The target is Altered inheritance of mitochondria protein 41 from the fungal suborder Marasmiineae, or possibly one domain of it.

Target sequence: MFPRYSSSLLLLARRYSTTAENDLRKALNSRVKDAMKSKNQLASTTLRSVLSEINAADKAASSPVSSSAIISIIRKAHARRQDSATQFTQASRPDLAEKELKEAELLEEFLPPLLSQDQVDTHLREVIGTLTPEEKAAGPKITGKIFKMFYGKVDKSVVDPEMVKKRVGVLLAEA

Its binding site is a mostly helical surface, met here by two helices of an 80-residue minibinder.

Starting binder sequence: QEELDRRLFRFRRRLRREFREAEARGEVEDVFGEARAKIRAMARIAFSIPGISPEEQARILAELAELEQEVTEFFERAAQ

Structure prediction before any mutation:
């Protein structure tokens, strides 16, 4: 029995099973308080910067944005930091690159991993397996139903939509 | 060269003005993340200029890093 993984997996799973509404905002705010209490300026500044982007999105929508939208904001913030680190490295500024990478690493704490192709295939095969032979034979028109069923089970924030689109075509051809 | 310096100067001036306006409305937290994103976007634009020297790239990055620290210090003082 190896409980080594279960704490990390339970925390991630708990975070997403209960964050349909506000748990991610709560996690971000709690982490800011921890960073301020420990006087970790890099962490508090980074997280407050992301919260600022989330607040701006809330105002633009005139209501709190979804957890999926928050994850998208964080993914974009993470990508920008990785891009900046590459640019700083190319400009012979590894000190600035290191700062960007530390900020990116912090943001990873709040990002679910993207589902792999195998995991997407597993979910798609489950969906396709519930179709009648007549439905499977309907060709491209069944694709919309497959997407609707798939995204009813799998949050858009944890998958690459272009990969899902590609895999639907491949797996239907197999059927 | 000199066009890029003028563009950076106007960018810094505009960003400072936006912060002062946000402070007047008590909305500094709303603009902080966007300001940092704009600074990084400006750095990416500077890296997209063909033929820019490594010295000029380093100078621009230093100016933008200074601006980012200035914005961060402003934000932290306003949050007290």

On the target, the site runs from a polar stretch around Thr45, Arg48 and Ser52, through a charged center with Arg80, Arg81, Glu100 and Glu103, to the nonpolar Phe88, Ala91 and Leu96. All structures and binding effects here are computed, not measured. Each round makes one or two substitutions in the reference, meaning the best binder so far, which is initially the starting design.

In round 1, the variant with R36Y and A62Y is assessed, and the predicted verdict is detrimental. In the reference, binder Arg36 on helix 2 forms a salt bridge with target Glu103, while binder Ala62 on helix 3 grazes target Arg93. The variant cannot be placed reliably, and neither tyrosine can be blamed individually.

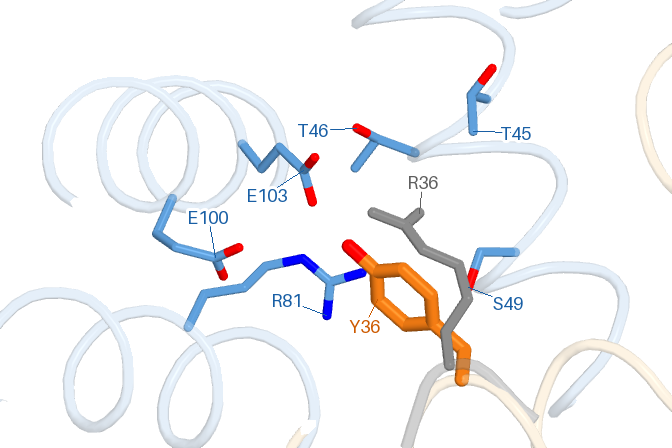
R36Y is overlaid on the earlier pose near target Ser49, Arg81 and Glu103, with the old side chain gray, the new one orange and target residues blue. Here and below, any dashes link polar atoms that lie close in one sampled model; the description keeps to bonds found in a majority of the models.

In round 2, the model estimates that R40S diminishes binding. Binder Arg40, on helix 2, pairs with target Glu100 and Glu103, despite the like charge of target Arg81 nearby. No dependable pose emerges for the variant, but a short, neutral serine presumably cannot replace those salt bridges.

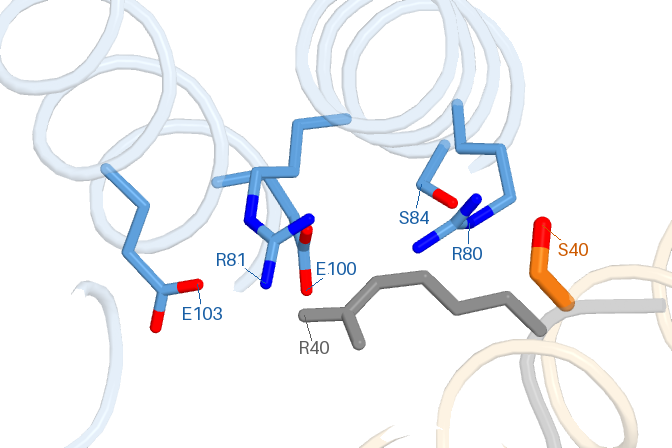
R40S is shown with target Arg81, Glu100 and Glu103.

If the binder undergoes G33A, as in round 3, its complex is expected to form less readily. Binder Gly33, on helix 2, makes a backbone hydrogen bond to target Ser52. Such a close approach may leave no room for a methyl group, though the variant's placement is uncertain.

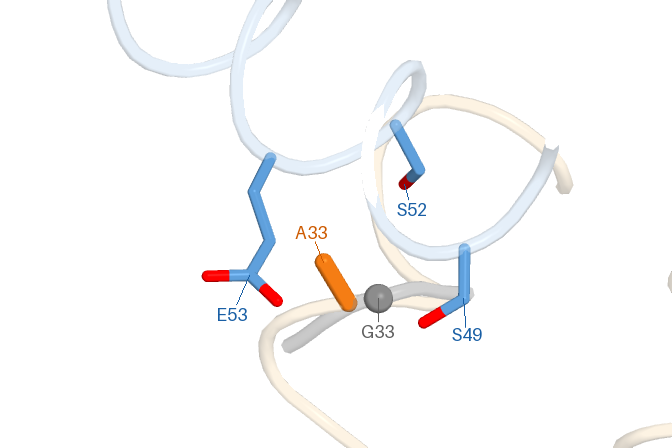
G33A is overlaid on the earlier pose beside target Ser49, Ser52 and Glu53.

Round 4 assesses R44K with T72I, and the binder is predicted to outperform the reference. On helix 2, Arg44 has a salt bridge to target Asp83, whereas Lys44 only brushes that residue and target Gln87. On helix 3, Ile72 rests against target Thr45 just as threonine does, perhaps offering more nonpolar surface to its methyl group. Binder Ala37 and Arg40 also gain packing against target Arg80. The credit cannot be divided, and both substitutions enter the reference.

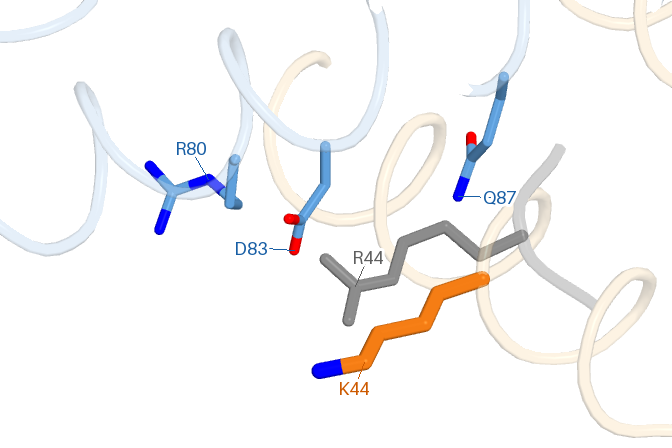
R44K is shown with target Arg80, Asp83 and Gln87.

For R40V with A79R in round 5, the computed verdict is strongly unfavorable. Valine removes the charge that pairs with target Glu100 and Glu103. On helix 3, arginine replaces an alanine that skims target Arg48, possibly bringing like charges together. With no trustworthy pose the cause stays open, although the loss of binder Arg40 echoes round 2.

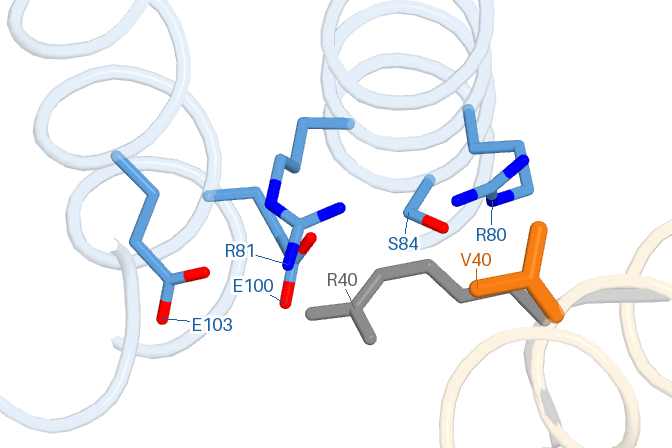
R40V is overlaid on the earlier pose near target Arg80, Arg81, Glu100 and Glu103.

F32Y and R36T, placed in the reference in round 6, leave predicted binding about where it was. On helix 2, Tyr32 keeps phenylalanine's packing against target Thr45 and Ser49, but not Arg48. Binder Thr36 gives up a hydrogen bond to target Ser49 and the salt bridge to target Glu103. It also removes a positive charge beside target Arg81, which may offset those losses. The reference stays unchanged, as it does after every tie.

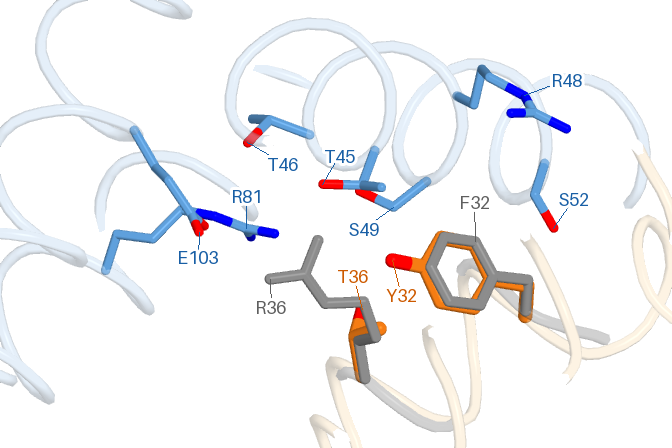
F32Y and R36T are shown with target Thr45, Arg48, Ser49, Arg81 and Glu103.

Round 7 evaluates D30G, and the modelled verdict is detrimental. Binder Asp30, on helix 2, forms a salt bridge with target Lys59, while glycine makes only faint contact with target Ser52. Losing the charge pair probably matters, and glycine may also loosen the helix.

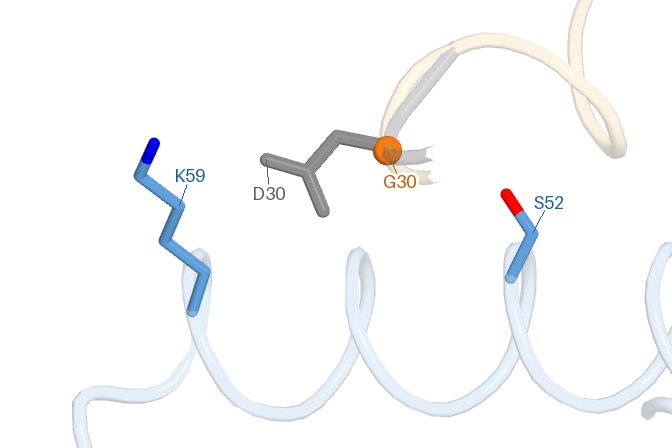
D30G is shown with target Ser52 and Lys59.

In round 8, the model estimates that R36E weakens binding. Glutamate loses arginine's bonds to target Ser49 and Glu103 and hardly reaches the surface. Threonine loses the same bonds in round 6 without a net cost, so a likelier cause is the new negative charge near target Glu103.

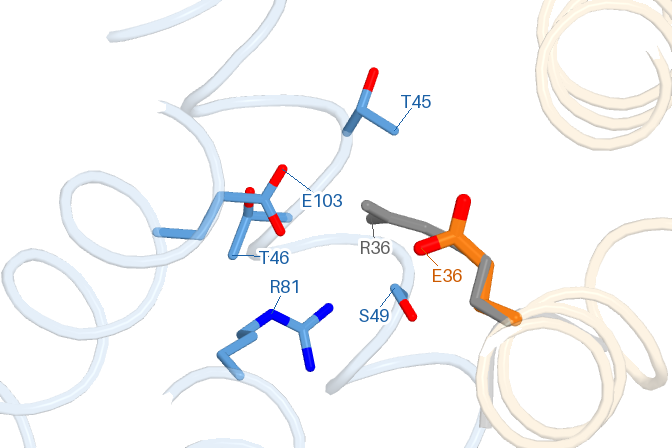
R36E is shown with target Ser49, Arg81 and Glu103.

With F47V in round 9, the complex is expected to form more readily. On helix 2, Phe47 lies against the polar target residues Gln87 and Gln90, whereas Val47 meets the nonpolar Phe88 and Ala91. Binder Ala43 also gains contact with target Phe88, and binder Arg40 shifts its packing from target Arg80 to Ser84 and Glu100. The smaller side chain seems to let the helix settle onto the hydrophobic patch. F47V is carried forward.

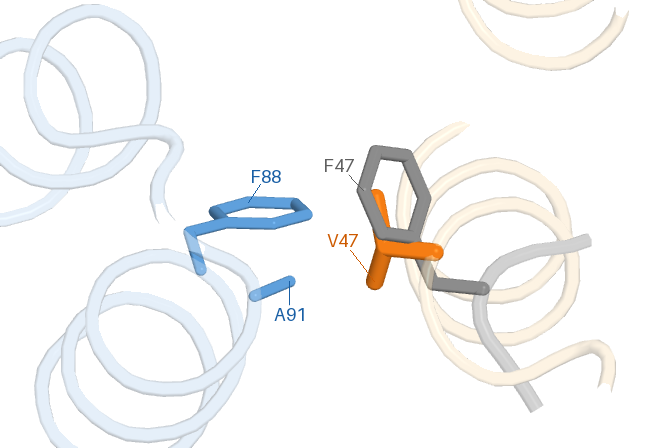
F47V is shown with target Phe88 and Ala91, the old binder overlaid on the new pose.

Round 10 assesses R36F, and the binder is predicted to perform like the reference. Phenylalanine trades arginine's hydrogen bonds and salt bridge for packing against target Thr45 and Ser49. That packing, with relief from repulsion by target Arg81 and Lys99, may balance the exchange.

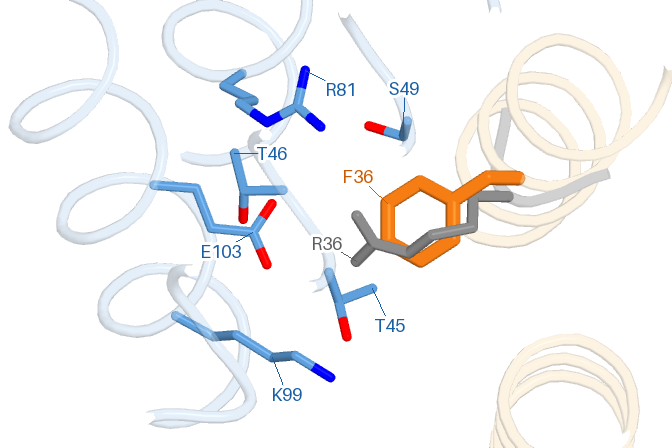
R36F is shown with target Thr45, Ser49, Arg81, Lys99 and Glu103.

For F32E with F75Y in round 11, the computed verdict is neutral. Binder Glu32 exchanges aromatic packing against target Thr45, Arg48 and Ser49 for a salt bridge to that arginine, which Tyr75 on binder helix 3 touches as phenylalanine does. Binder Glu29 and Gly33 lose backbone hydrogen bonds to target Ser52, while hydrogen bonds appear elsewhere. Gains and losses apparently cancel.

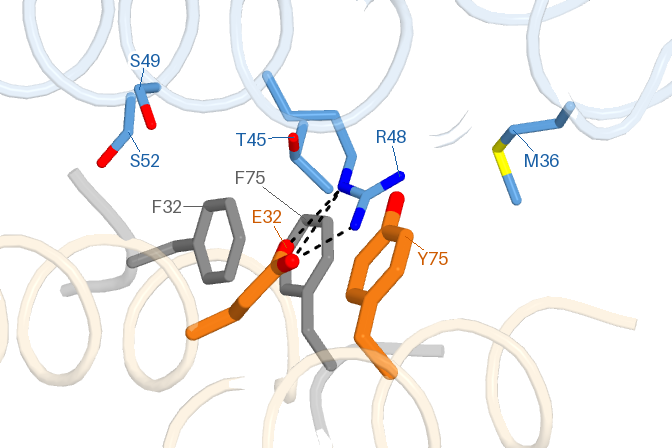
F32E and F75Y are shown with target Thr45, Arg48, Ser49 and Ser52.

L61R, placed in the reference in round 12, shifts predicted binding sharply for the worse. Binder Leu61, on helix 3, sits against target Leu96. The variant has no reliable pose, but a positive charge would plausibly be unwelcome on this hydrophobic patch, especially near target Arg93.

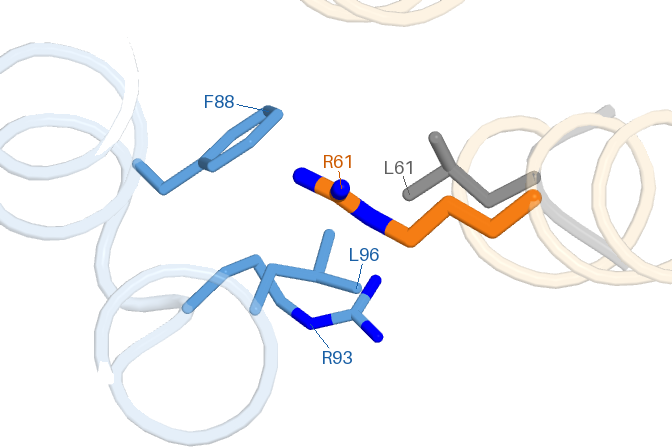
L61R is overlaid on the earlier pose near target Phe88, Arg93 and Leu96.

Round 13 evaluates L61F, and the predicted verdict is detrimental. Phenylalanine keeps leucine's contact with target Leu96. Binder Gln57 gains a hydrogen bond to target Arg93, while binder Arg40 loses its packing against target Ser84. These contacts do not clearly explain the decline, though shape may matter here as well as hydrophobicity.

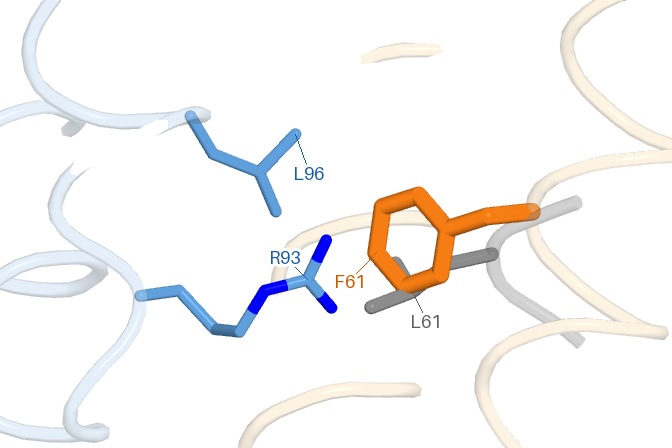
L61F is shown with target Arg93 and Leu96.

In round 14, the model estimates that I72M with E76F greatly diminishes binding. On helix 3, Met72 still meets target Thr45. Binder Glu76 grazes target Gln41 and Arg48, whereas Phe76 finds no consistent partner, and binder Lys44 loses contact with target Ser84. Such modest changes do not account for so large a drop, and neither substitution is tested alone.

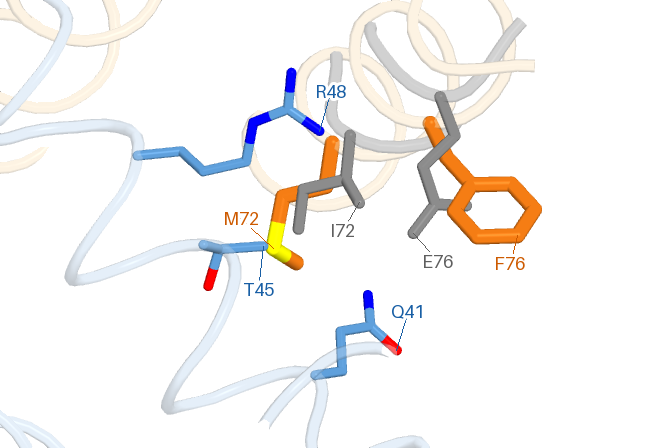
I72M and E76F are shown with target Gln41, Thr45 and Arg48.

If the binder undergoes K44Q, as in round 15, the complex is expected to form about as readily. In the current reference, Lys44 has a salt bridge to target Asp83 and lies along target Ser84, Gln87 and Phe88. Glutamine keeps the packing against Ser84 and Gln87 and hydrogen-bonds to the serine, suggesting that the charge is replaceable.

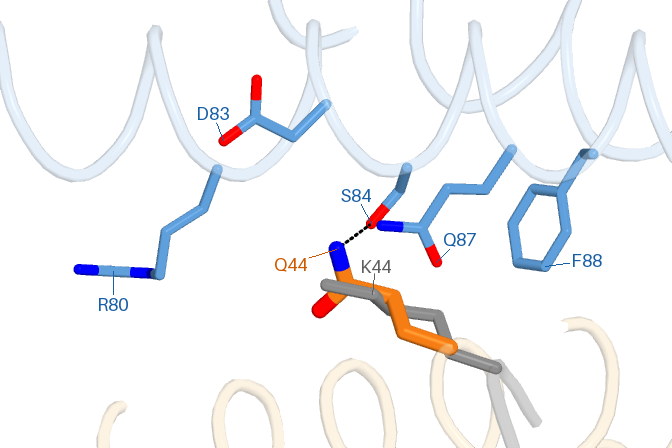
K44Q is shown with target Asp83, Ser84, Gln87 and Phe88.

Round 16 assesses A37N, and the binder is predicted to outperform the reference. Ala37, on helix 2, has no steady partner, but Asn37 hydrogen-bonds to target Glu53 and Arg80 and packs against the latter. An amide can both donate and accept hydrogen bonds, which probably suits a spot between opposite charges. A37N joins the reference.

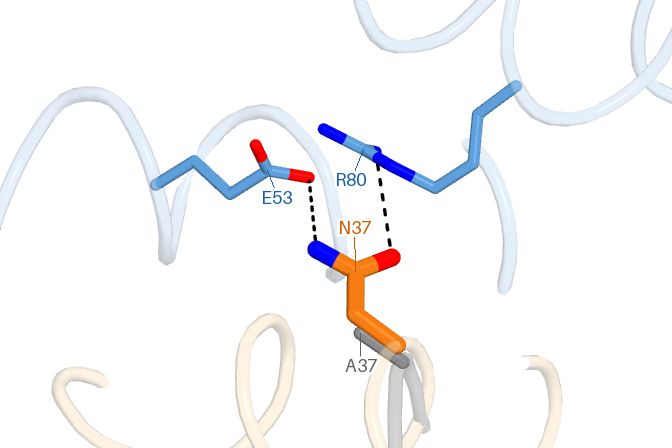
A37N is shown with target Glu53 and Arg80.

A79V, placed in the reference in round 17, leaves modelled binding essentially where it was. Like alanine, valine only skims target Arg48, so this end of helix 3 seems too peripheral for a little extra bulk to help.

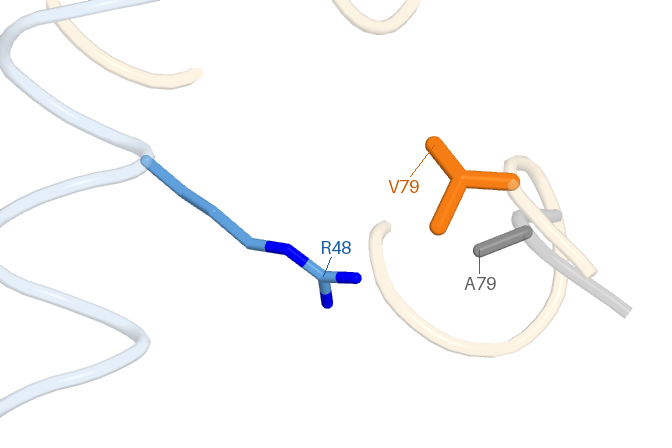
A79V is shown with target Arg48.

Round 18 evaluates F75Y alone, and the change is predicted to be inconsequential. Either ring lies against target Arg48, and the added hydroxyl appears to contribute little.

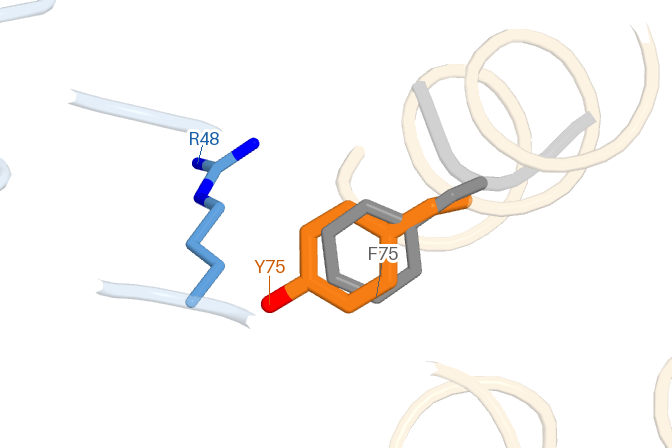
F75Y is shown with target Arg48.

The best design is the reference from round 16, which carries A37N, R44K, F47V and T72I. It is predicted to bind far better than the start, and its interface is modelled with confidence.

Final binder sequence: QEELDRRLFRFRRRLRREFREAEARGEVEDVFGEARNKIRAMAKIAVSIPGISPEEQARILAELAELEQEVIEFFERAAQ

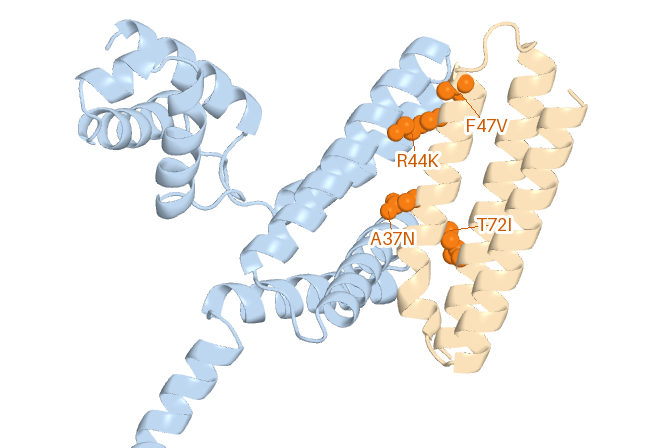
The final complex is shown with the target pale blue, the binder pale orange and the side chains that differ from the start as orange spheres.

The predictions favor a binder whose helix 2 matches each part of the site in turn. At the polar end, Asp30 pairs with target Lys59 and a tiny Gly33 approaches target Ser52. In the center, the amide of Asn37 links target Glu53 and Arg80, and the long, positive Arg40 reaches target Glu100 and Glu103. At the hydrophobic end, a compact Val47 fits target Phe88 and Ala91. On helix 3, they favor Leu61 against target Leu96 and accept either phenylalanine or tyrosine at position 75, while support for Ile72 comes only in combination with Lys44.

Binder positions 32, 36 and 44 allow some variety, so not every salt bridge needs preserving. The predictions argue against replacing Arg40 with a short side chain, enlarging Gly33, and putting glycine at 30, glutamate at 36, or arginine or phenylalanine at 61. They also disfavor pairing R36Y with A62Y and, especially, I72M with E76F.